The site on this Pseudomonas DUF1652 domain-containing protein poses a mixed chemical problem. Nonpolar side chains from a strand and a loop lie beside a helix that carries both greasy and charged groups, and a binder has to cover the first kind without burying the second unpaired.

Target sequence: MTLTTGDISRLFEIYMPAYACEASRMADGTVTLQFINKANRDVVTLPSLPTVQLSSAPAIKKLSKSLNEEFAVAIARRGVGA

Starting antibody Fv: VH: QVQLVQSGAEVKKPGSSVKVSCKASGGSSYVMNIHWVRQAPGQGLEWMGEIRPLYRSTDYNQRFKGRVTITADESTSTAYMELSSLRSEDTAVYYCARSFVFIIGGPLHIWGQGTLVTVSS VL: DIVMTQTPLSLSVTPGQPASISCRSSQSLLDSNGNTLLHWYLQKPGQSPQLLIYEVSNRDSGVPDRFSGSGSGTDFTLKISRVEAEDVGVYYCMQSIQAPYTFGQGTKLEIK

Modelled complex:
């Protein structure tokens, strides 16, 4: 079953409850994810992701785990992207 | 905290190939951008290339003219660098290093311990 | 390729005294988002390089505040306000605005 951008956003928000997520489909079929930290409103953008990483709830859960780890370290260093 | 652990030292003949592994441990880090940097004895640092697994892309220093291949195995959280057609000038310590997936042009903030590759006849 | 030029290549400093290392790039390191992609690393004897300063002036976690970075465009400086014995090693600047990423030649810091 193909996930919509709404499905993708909601799954990321379930697995990453500290963040709001906006998923947008690009003209080339890739997906851009924008994460907004609910506590401080910092924004991180992952532009133009290939959809294979976003194709199922298990795939999104796995990616969310890795992103949570990366965000925990990097936001203290960099702040808002794009 | 994620650590990068590299495979052990290697001694190779000219004309052969070497494949160095770089395993991420201590987390779910299959999305990390992995760079390879080498350092010949008594010399500085030379960037060889980068793999971005999340974007399914690689980028190589043209100085190696297709002799370098960087790959990643998502299931084992391991990156590999293979250098072919080895010459004595390829004797160096080879490092893997990590940058964040969402920072364009970000720093190399975690480094592996290095792998000595010696090429001698 | 962007050439990164460090000066001096070697520096001998009395403990407690300041040190300054210059890094010059052959072209601007300012990206389209307003970030300047210049980073500093220290390689202590027998160790892997470690990140000190990213994007000109931001200290990495755990880096003492005696280290500071400054500069813009093509001219950058790393300063150590009071050199300590643990600061010995080779300092490298690196640009990451375009591939191939390139390092300066390194500056060896020694204690007198």
């Amino acid at each position: 079953m193909t996930l919509t951008t709404g499905d993708i956003s909601r799954l990321f928000e379930i697995y990453m409850p500290a963040y709001a997520c906006e998923a947008s489909r690009m003209a080339d079929g890739t997906v851009t994810l924008q994460f907004i930290n609910k506590a401080n409103r910092d924004v991180v953008t992952l532009p133009s992701l290939p959809t294979v990483q976003l194709s199922s709830a298990p795939a999104i859960k796995k990616l969310s785990k890795s992103l949570n780890e990366e965000f925990a370290v990097a936001i203290a260093r960099r702040g808002v992207g794009a | 905290q994620v650590q990068l652990v590299q495979s052990g030292a290697e001694v190779k003949k000219p004309g052969s190939s070497v494949k160095v592994s770089c395993k991420a441990s201590g987390g779910s880090s299959y999305v990390m951008n992995i760079h390879w940097v080498r350092q010949a004895p008594g010399q500085g640092l030379e960037w060889m290339g980068e793999i971005r697994p999340l974007y399914r892309s690689t980028d190589y220093n043209q100085r190696f003219k297709g002799r370098v291949t960087i790959t990643a195995d998502e299931s084992t959280s391991t990156a590999y660098m293979e250098l072919s057609s080895l010459r004595s000038e390829d004797t160096a310590v080879y490092y893997c290093a990590r940058s964040f997936v969402f920072i364009i042009g970000g720093p190399l903030h975690i480094w592996g311990q290095g792998t000595l590759v010696t090429v001698s006849s | 390729d962007i050439v990164m030029t460090q000066t001096p290549l070697s520096l001998s400093v009395t403990p407690g005294q300041p040190a300054s290392i210059s890094c010059r790039s052959s072209q601007s390191l300012l990206d389209s988002n307003g970030n300047t992609l210049l980073h500093w690393y220290l390689q202590k004897p027998g160790q892997s390089p470690q990140l000190l300063i990213y994007e000109v002036s931001n200290r990495d976690s755990g880096v003492p505040d005696r280290f500071s970075g400054s500069g813009s465009g093509t001219d950058f400086t790393l300063k150590i306000s009071r050199v300590e014995a643990e600061d010995v090693g080779v300092y490298y600047c690196m640009q990451s605005i375009q591939a191939p990423y390139t390092f300066g030649q390194g500056t060896k810091l020694e204690i007198k």

All structures and binding outcomes here are computed predictions, not assay measurements. Binder residues are marked HC or LC for the heavy or light chain, unmarked residues are the target's, and numbering is sequential along each chain.

The starting design is the first baseline. Its CDR-H3 sets HC F100 and HC F102 against the helix and pairs HC R98 with E70. CDR-H2 covers the loop around L49, and LC D60 forms a salt bridge with R77.

If HC S28G + HC Y30W is made, binding is likely to be comparable. The hydrogen bond from HC 28 to E69 uses the backbone and survives in glycine. Tryptophan keeps the tyrosine's contacts with K62 and L63, reaches Q53 and hydrogen-bonds to S66, but the extra contacts bring no clear benefit. The baseline stays.

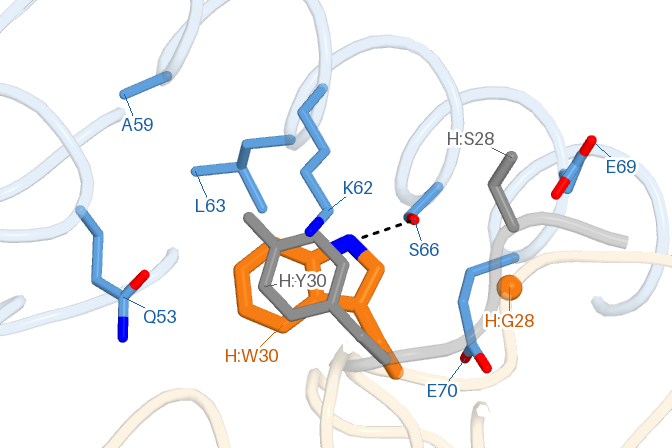
HC S28G + HC Y30W near Q53, K62, L63, S66 and E69, with old side chains gray, new ones orange and target residues blue. Throughout, dashed lines are the polar contacts of just the one model drawn; a bond that most other predictions lack is treated as absent in the text.

HC Y55F + LC Y54F is expected to lower affinity. Each mutation removes a tyrosine hydroxyl, and these tyrosines hydrogen-bond to the backbone of P47 and R77, respectively. Losing either bond could explain the result, but the design has no reliable bound structure to check. Both mutations are dropped.

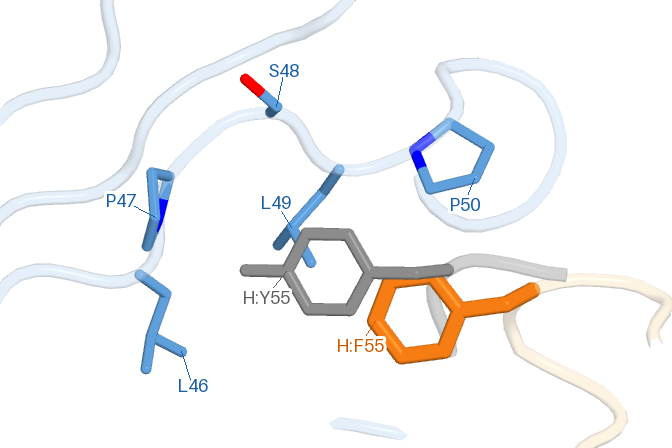
HC Y55F beside the target stretch from L46 to P50.

With HC G27R + HC V31M, predicted binding comes out about equal to the baseline. Arginine rests against E69, which glycine only grazes, while methionine gives up the valine's contact with S66. The gain and loss may cancel, and neither mutation is kept.

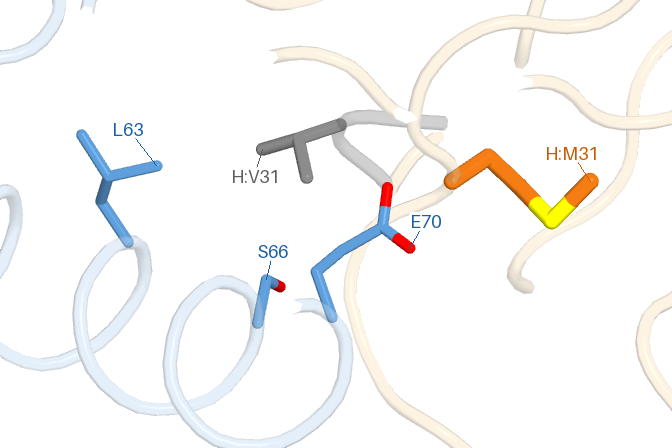
HC V31M with L63, S66 and E70.

For HC G27Y + HC L54E, the prediction is that binding worsens sharply. In the baseline, HC G27 skims E69 and HC L54 lies against L49 and Q53. A carboxylate is plausibly costly in that largely nonpolar spot, but the design cannot be placed with confidence and the tyrosine may share the blame. The baseline stands.

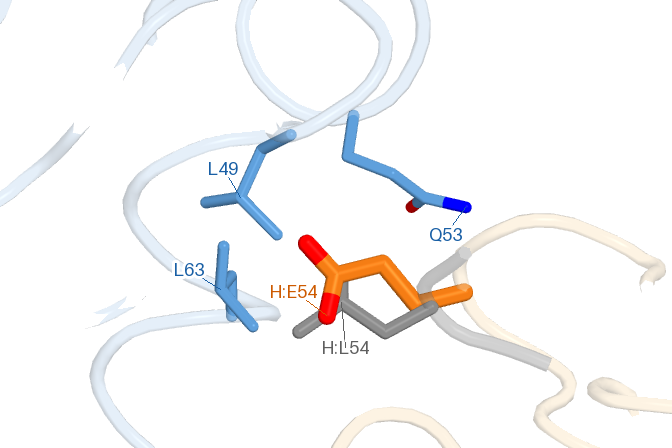
HC L54E laid onto the baseline pose, with L49, Q53 and L63.

If HC R98K is made, binding is likely to be better. Lysine keeps the salt bridge to E70 at the base of CDR-H3, and a backbone-to-backbone hydrogen bond appears between LC S61 and R77. The smaller cation may let the Fv settle more comfortably on the helix. This design becomes the baseline.

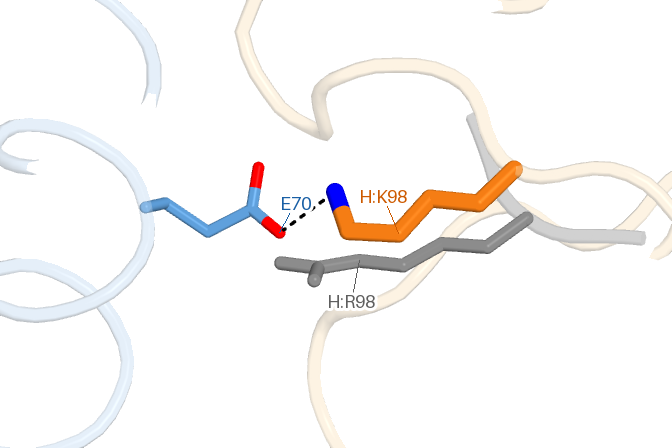
HC R98K with E70.

HC Y30I + HC S99R is expected to raise affinity. Neither position makes firm contact. HC Y30 by now only brushes Q53, isoleucine lightly touches Q53, L63 and S66, and HC 99 grazes E70 before and after. Elsewhere, HC F100 and HC I103 gain contact with R78, HC S28 trades E69 for S66, and the LC S61 hydrogen bond goes. The benefit may be indirect or reflect added positive charge near E70. Both mutations enter the baseline, their shares unresolved.

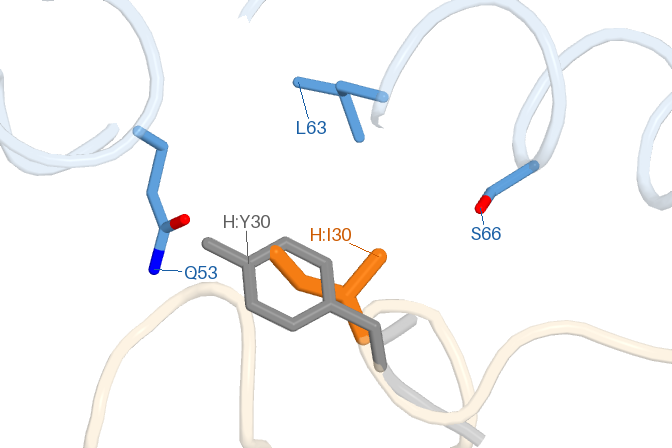
HC Y30I with Q53, L63 and S66.

With HC S28G + HC K98L, modelled binding comes out far weaker. Leucine cannot pair with E70 and loses touch with the target, glycine forfeits the serine's hydrogen bond to S66, and contacts with R78 fall away, including a salt bridge from LC E55. Since HC S28G is tolerated in the first design, the missing charge is the likelier cause. The pair is discarded.

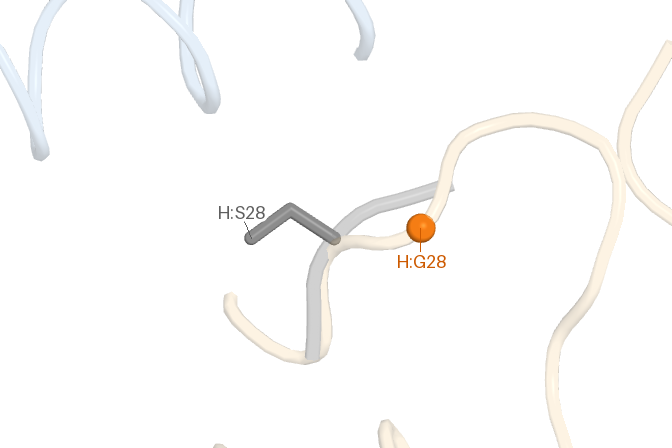
HC S28G, with the old binder laid onto the new pose and no target residue close enough to draw.

For HC F102L + HC H109T, computed binding worsens greatly. Leucine still meets V44, F71 and A74 but lacks the ring's contact with E70. Threonine stays against R77 without the histidine's backbone hydrogen bond. The pose shifts and CDR-H1 loses contacts with S66, perhaps because leucine fills the space between strand and helix less well. Neither mutation is kept.

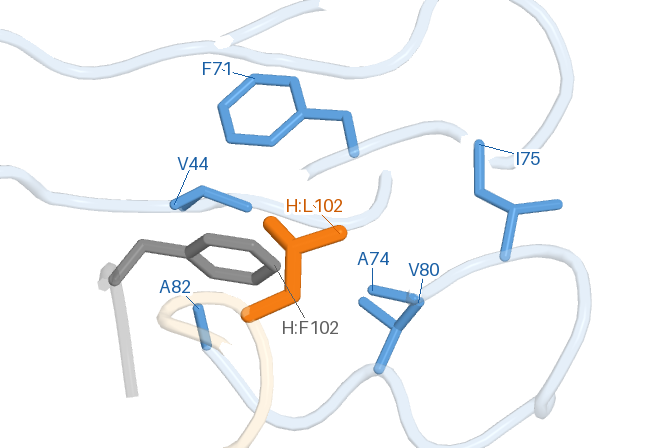
HC F102L with V44, F71 and A74, the old binder laid onto the new pose.

If HC V101F + LC D60Y is made, binding is likely to be much poorer. Phenylalanine keeps the valine's hold on E70 and adds L46 and L67, but tyrosine exchanges the R77 salt bridge for a contact with I75. The binder moves, and CDR-H3 loses contacts with R78 and a hydrogen bond to R77. Either the added bulk or the lost charge could be responsible. The baseline is unchanged.

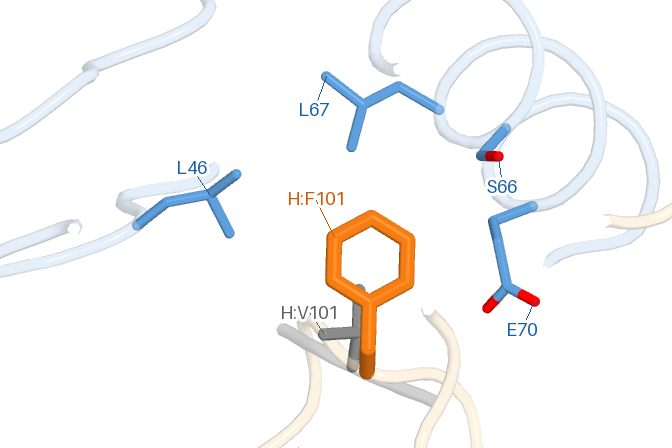
HC V101F with L46, S66, L67 and E70.

HC F102Y is expected to lower affinity steeply. Tyrosine retains V44, E70 and A74 but loses F71, while HC F100 and HC I103 let go of R78. As the only change is a hydroxyl, this design isolates the position: the nonpolar patch seems to have no room or no partner for a polar tip. Phenylalanine stays.

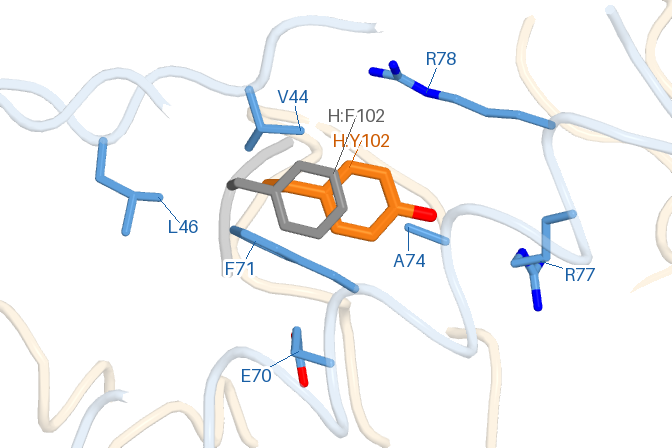
HC F102Y among V44, L46, E70, F71 and A74.

With HC V31L + HC F102P, predicted binding comes out far weaker than for the baseline. Proline keeps only V44 of the ring's partners, and leucine merely skims L63 and S66 where valine sits firmly on S66. Loss of the aromatic surface is the probable cause, in line with the other replacements of HC F102. Both mutations are dropped.

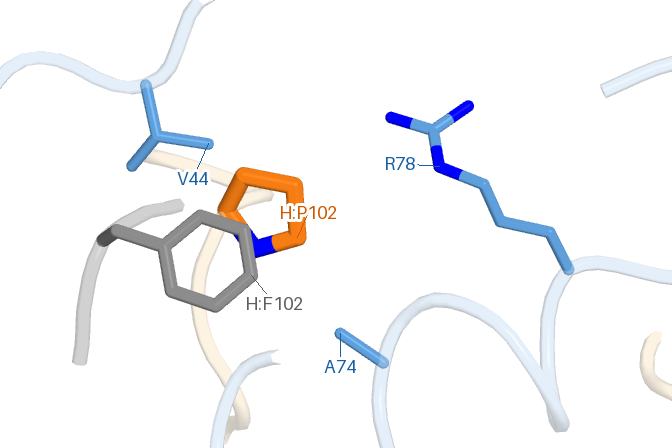
HC F102P with V44, A74 and R78, the old binder laid onto the new pose.

For HC Y55F + HC F100Y, the prediction is a large loss of binding. Without its hydroxyl, HC 55 loses P47, hydrogen bond included, and touches only L49. HC Y100 finds a hydrogen bond to E69 but leaves A74 and R78, and the pose shifts. The new polar contact apparently fails to repay these losses, so the baseline stays.

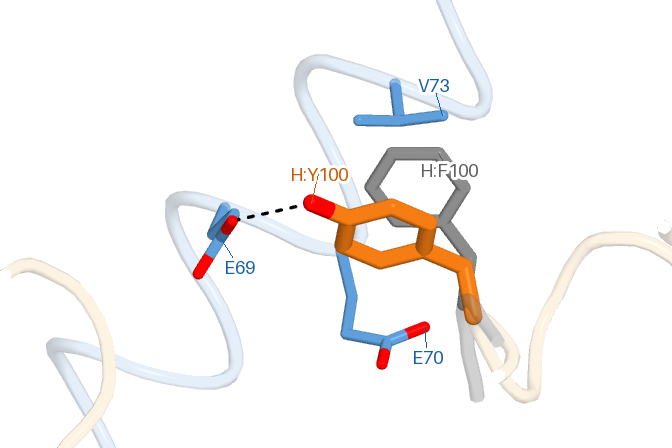
HC F100Y with E69, E70 and V73, the old binder laid onto the new pose.

If HC K98Y + HC I103W is made, binding is likely to be far poorer. A neutral hydrogen bond replaces the salt bridge to E70, and tryptophan keeps the isoleucine's contact with R78 but not A82. As with HC K98L, other contacts with R78 disappear. This suggests a need for positive charge at HC 98, though neither design tests it alone. The pair is not carried forward.

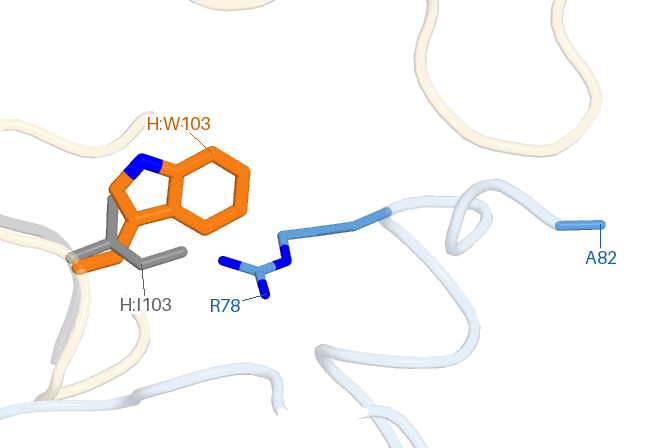
HC I103W with R78 and A82.

HC L54I + LC Y54V is expected to lower affinity greatly. Isoleucine retains L49, L63 and the backbone hydrogen bond to Q53 but no longer nestles against that residue. Valine, at a framework position, loses the tyrosine's contact with R78. The pose changes and HC F102 leaves E70. Altered branching or the missing ring could be the trigger, and both mutations are set aside.

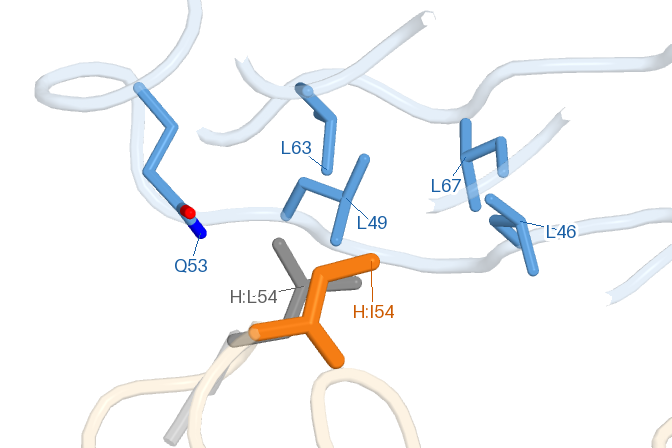
HC L54I with L46, L49, Q53, L63 and L67.

With HC S29I + HC S57T, modelled binding comes out stronger. Neither position, in CDR-H1 and CDR-H2 respectively, touches the target steadily before or after, so direct contacts do not explain the gain. The loops may be reshaped: HC V31 now reaches L67 and HC L54 reaches L46, while HC S28 releases S66 and HC V101 loses its backbone hydrogen bond to E70. This design becomes the baseline.

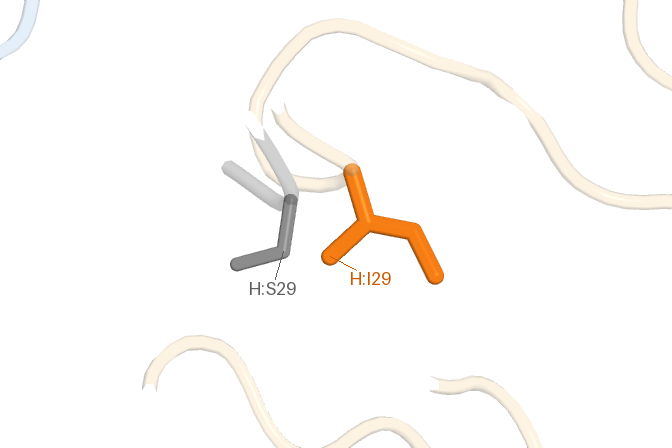
HC S29I, with no target residue close enough to draw.

For HC H109V, the prediction is that binding holds. Valine, like histidine, lies against R77 and keeps the backbone hydrogen bond, so the imidazole appears dispensable. That points toward HC F102L as the harmful partner of HC H109T earlier, without proving it. The baseline keeps histidine.

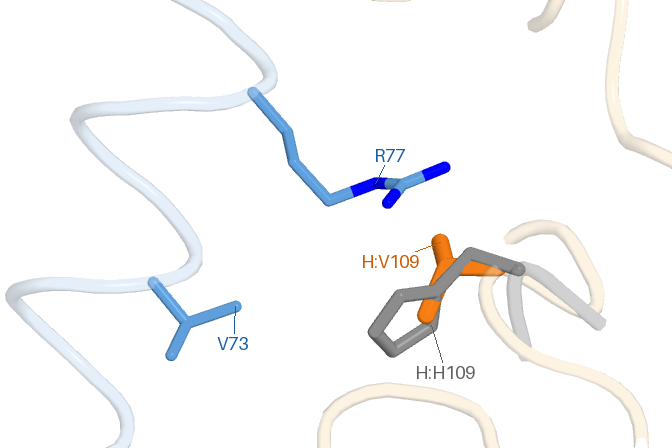
HC H109V with V73 and R77.

If LC Y54H is made, binding is likely to be comparable. The tyrosine only grazes R78 in this baseline, so little seems to be lost when histidine makes no lasting contact. HC H109 gains a hydrogen bond to R77, with no clear net benefit, and the mutation is not kept.

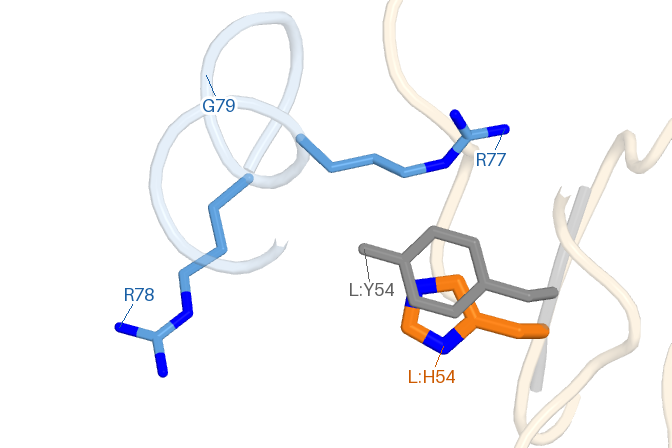
LC Y54H with R77, R78 and G79.

The best design carries HC S29I + HC Y30I + HC S57T + HC R98K + HC S99R. It is predicted to bind far better than the start, through a confidently modelled interface.

Final sequence: VH: QVQLVQSGAEVKKPGSSVKVSCKASGGSIIVMNIHWVRQAPGQGLEWMGEIRPLYRTTDYNQRFKGRVTITADESTSTAYMELSSLRSEDTAVYYCAKRFVFIIGGPLHIWGQGTLVTVSS VL: DIVMTQTPLSLSVTPGQPASISCRSSQSLLDSNGNTLLHWYLQKPGQSPQLLIYEVSNRDSGVPDRFSGSGSGTDFTLKISRVEAEDVGVYYCMQSIQAPYTFGQGTKLEIK

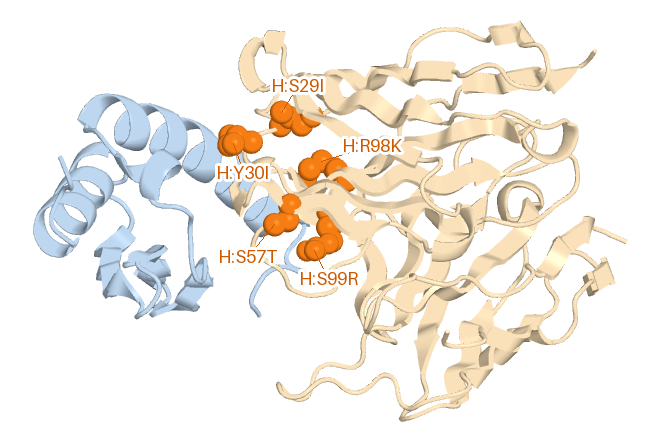
The final complex, with the target pale blue, the binder pale orange and side chains that differ from the start as orange spheres.

The predictions favor a nonpolar center flanked by charge pairs. Phenylalanine suits HC 102, against V44, F71 and A74, with HC F100 along the helix and HC V101 on L46. HC L54 and HC V31 extend the nonpolar cover, and HC Y55 supplies a hydroxyl to the P47 backbone. E70 is best met by a cation at HC 98, lysine ahead of arginine, and R77 by the carboxylate of LC D60.

The clearest thing to avoid is replacing HC F102, even with tyrosine. Designs that remove either charge pair or alter HC L54, HC Y55 or HC F100 also fare poorly, though that evidence comes from paired mutations. Apart from the lysine swap, the predicted gains come from loop positions that scarcely touch the target, which favors preserving the central contacts and varying the residues around them.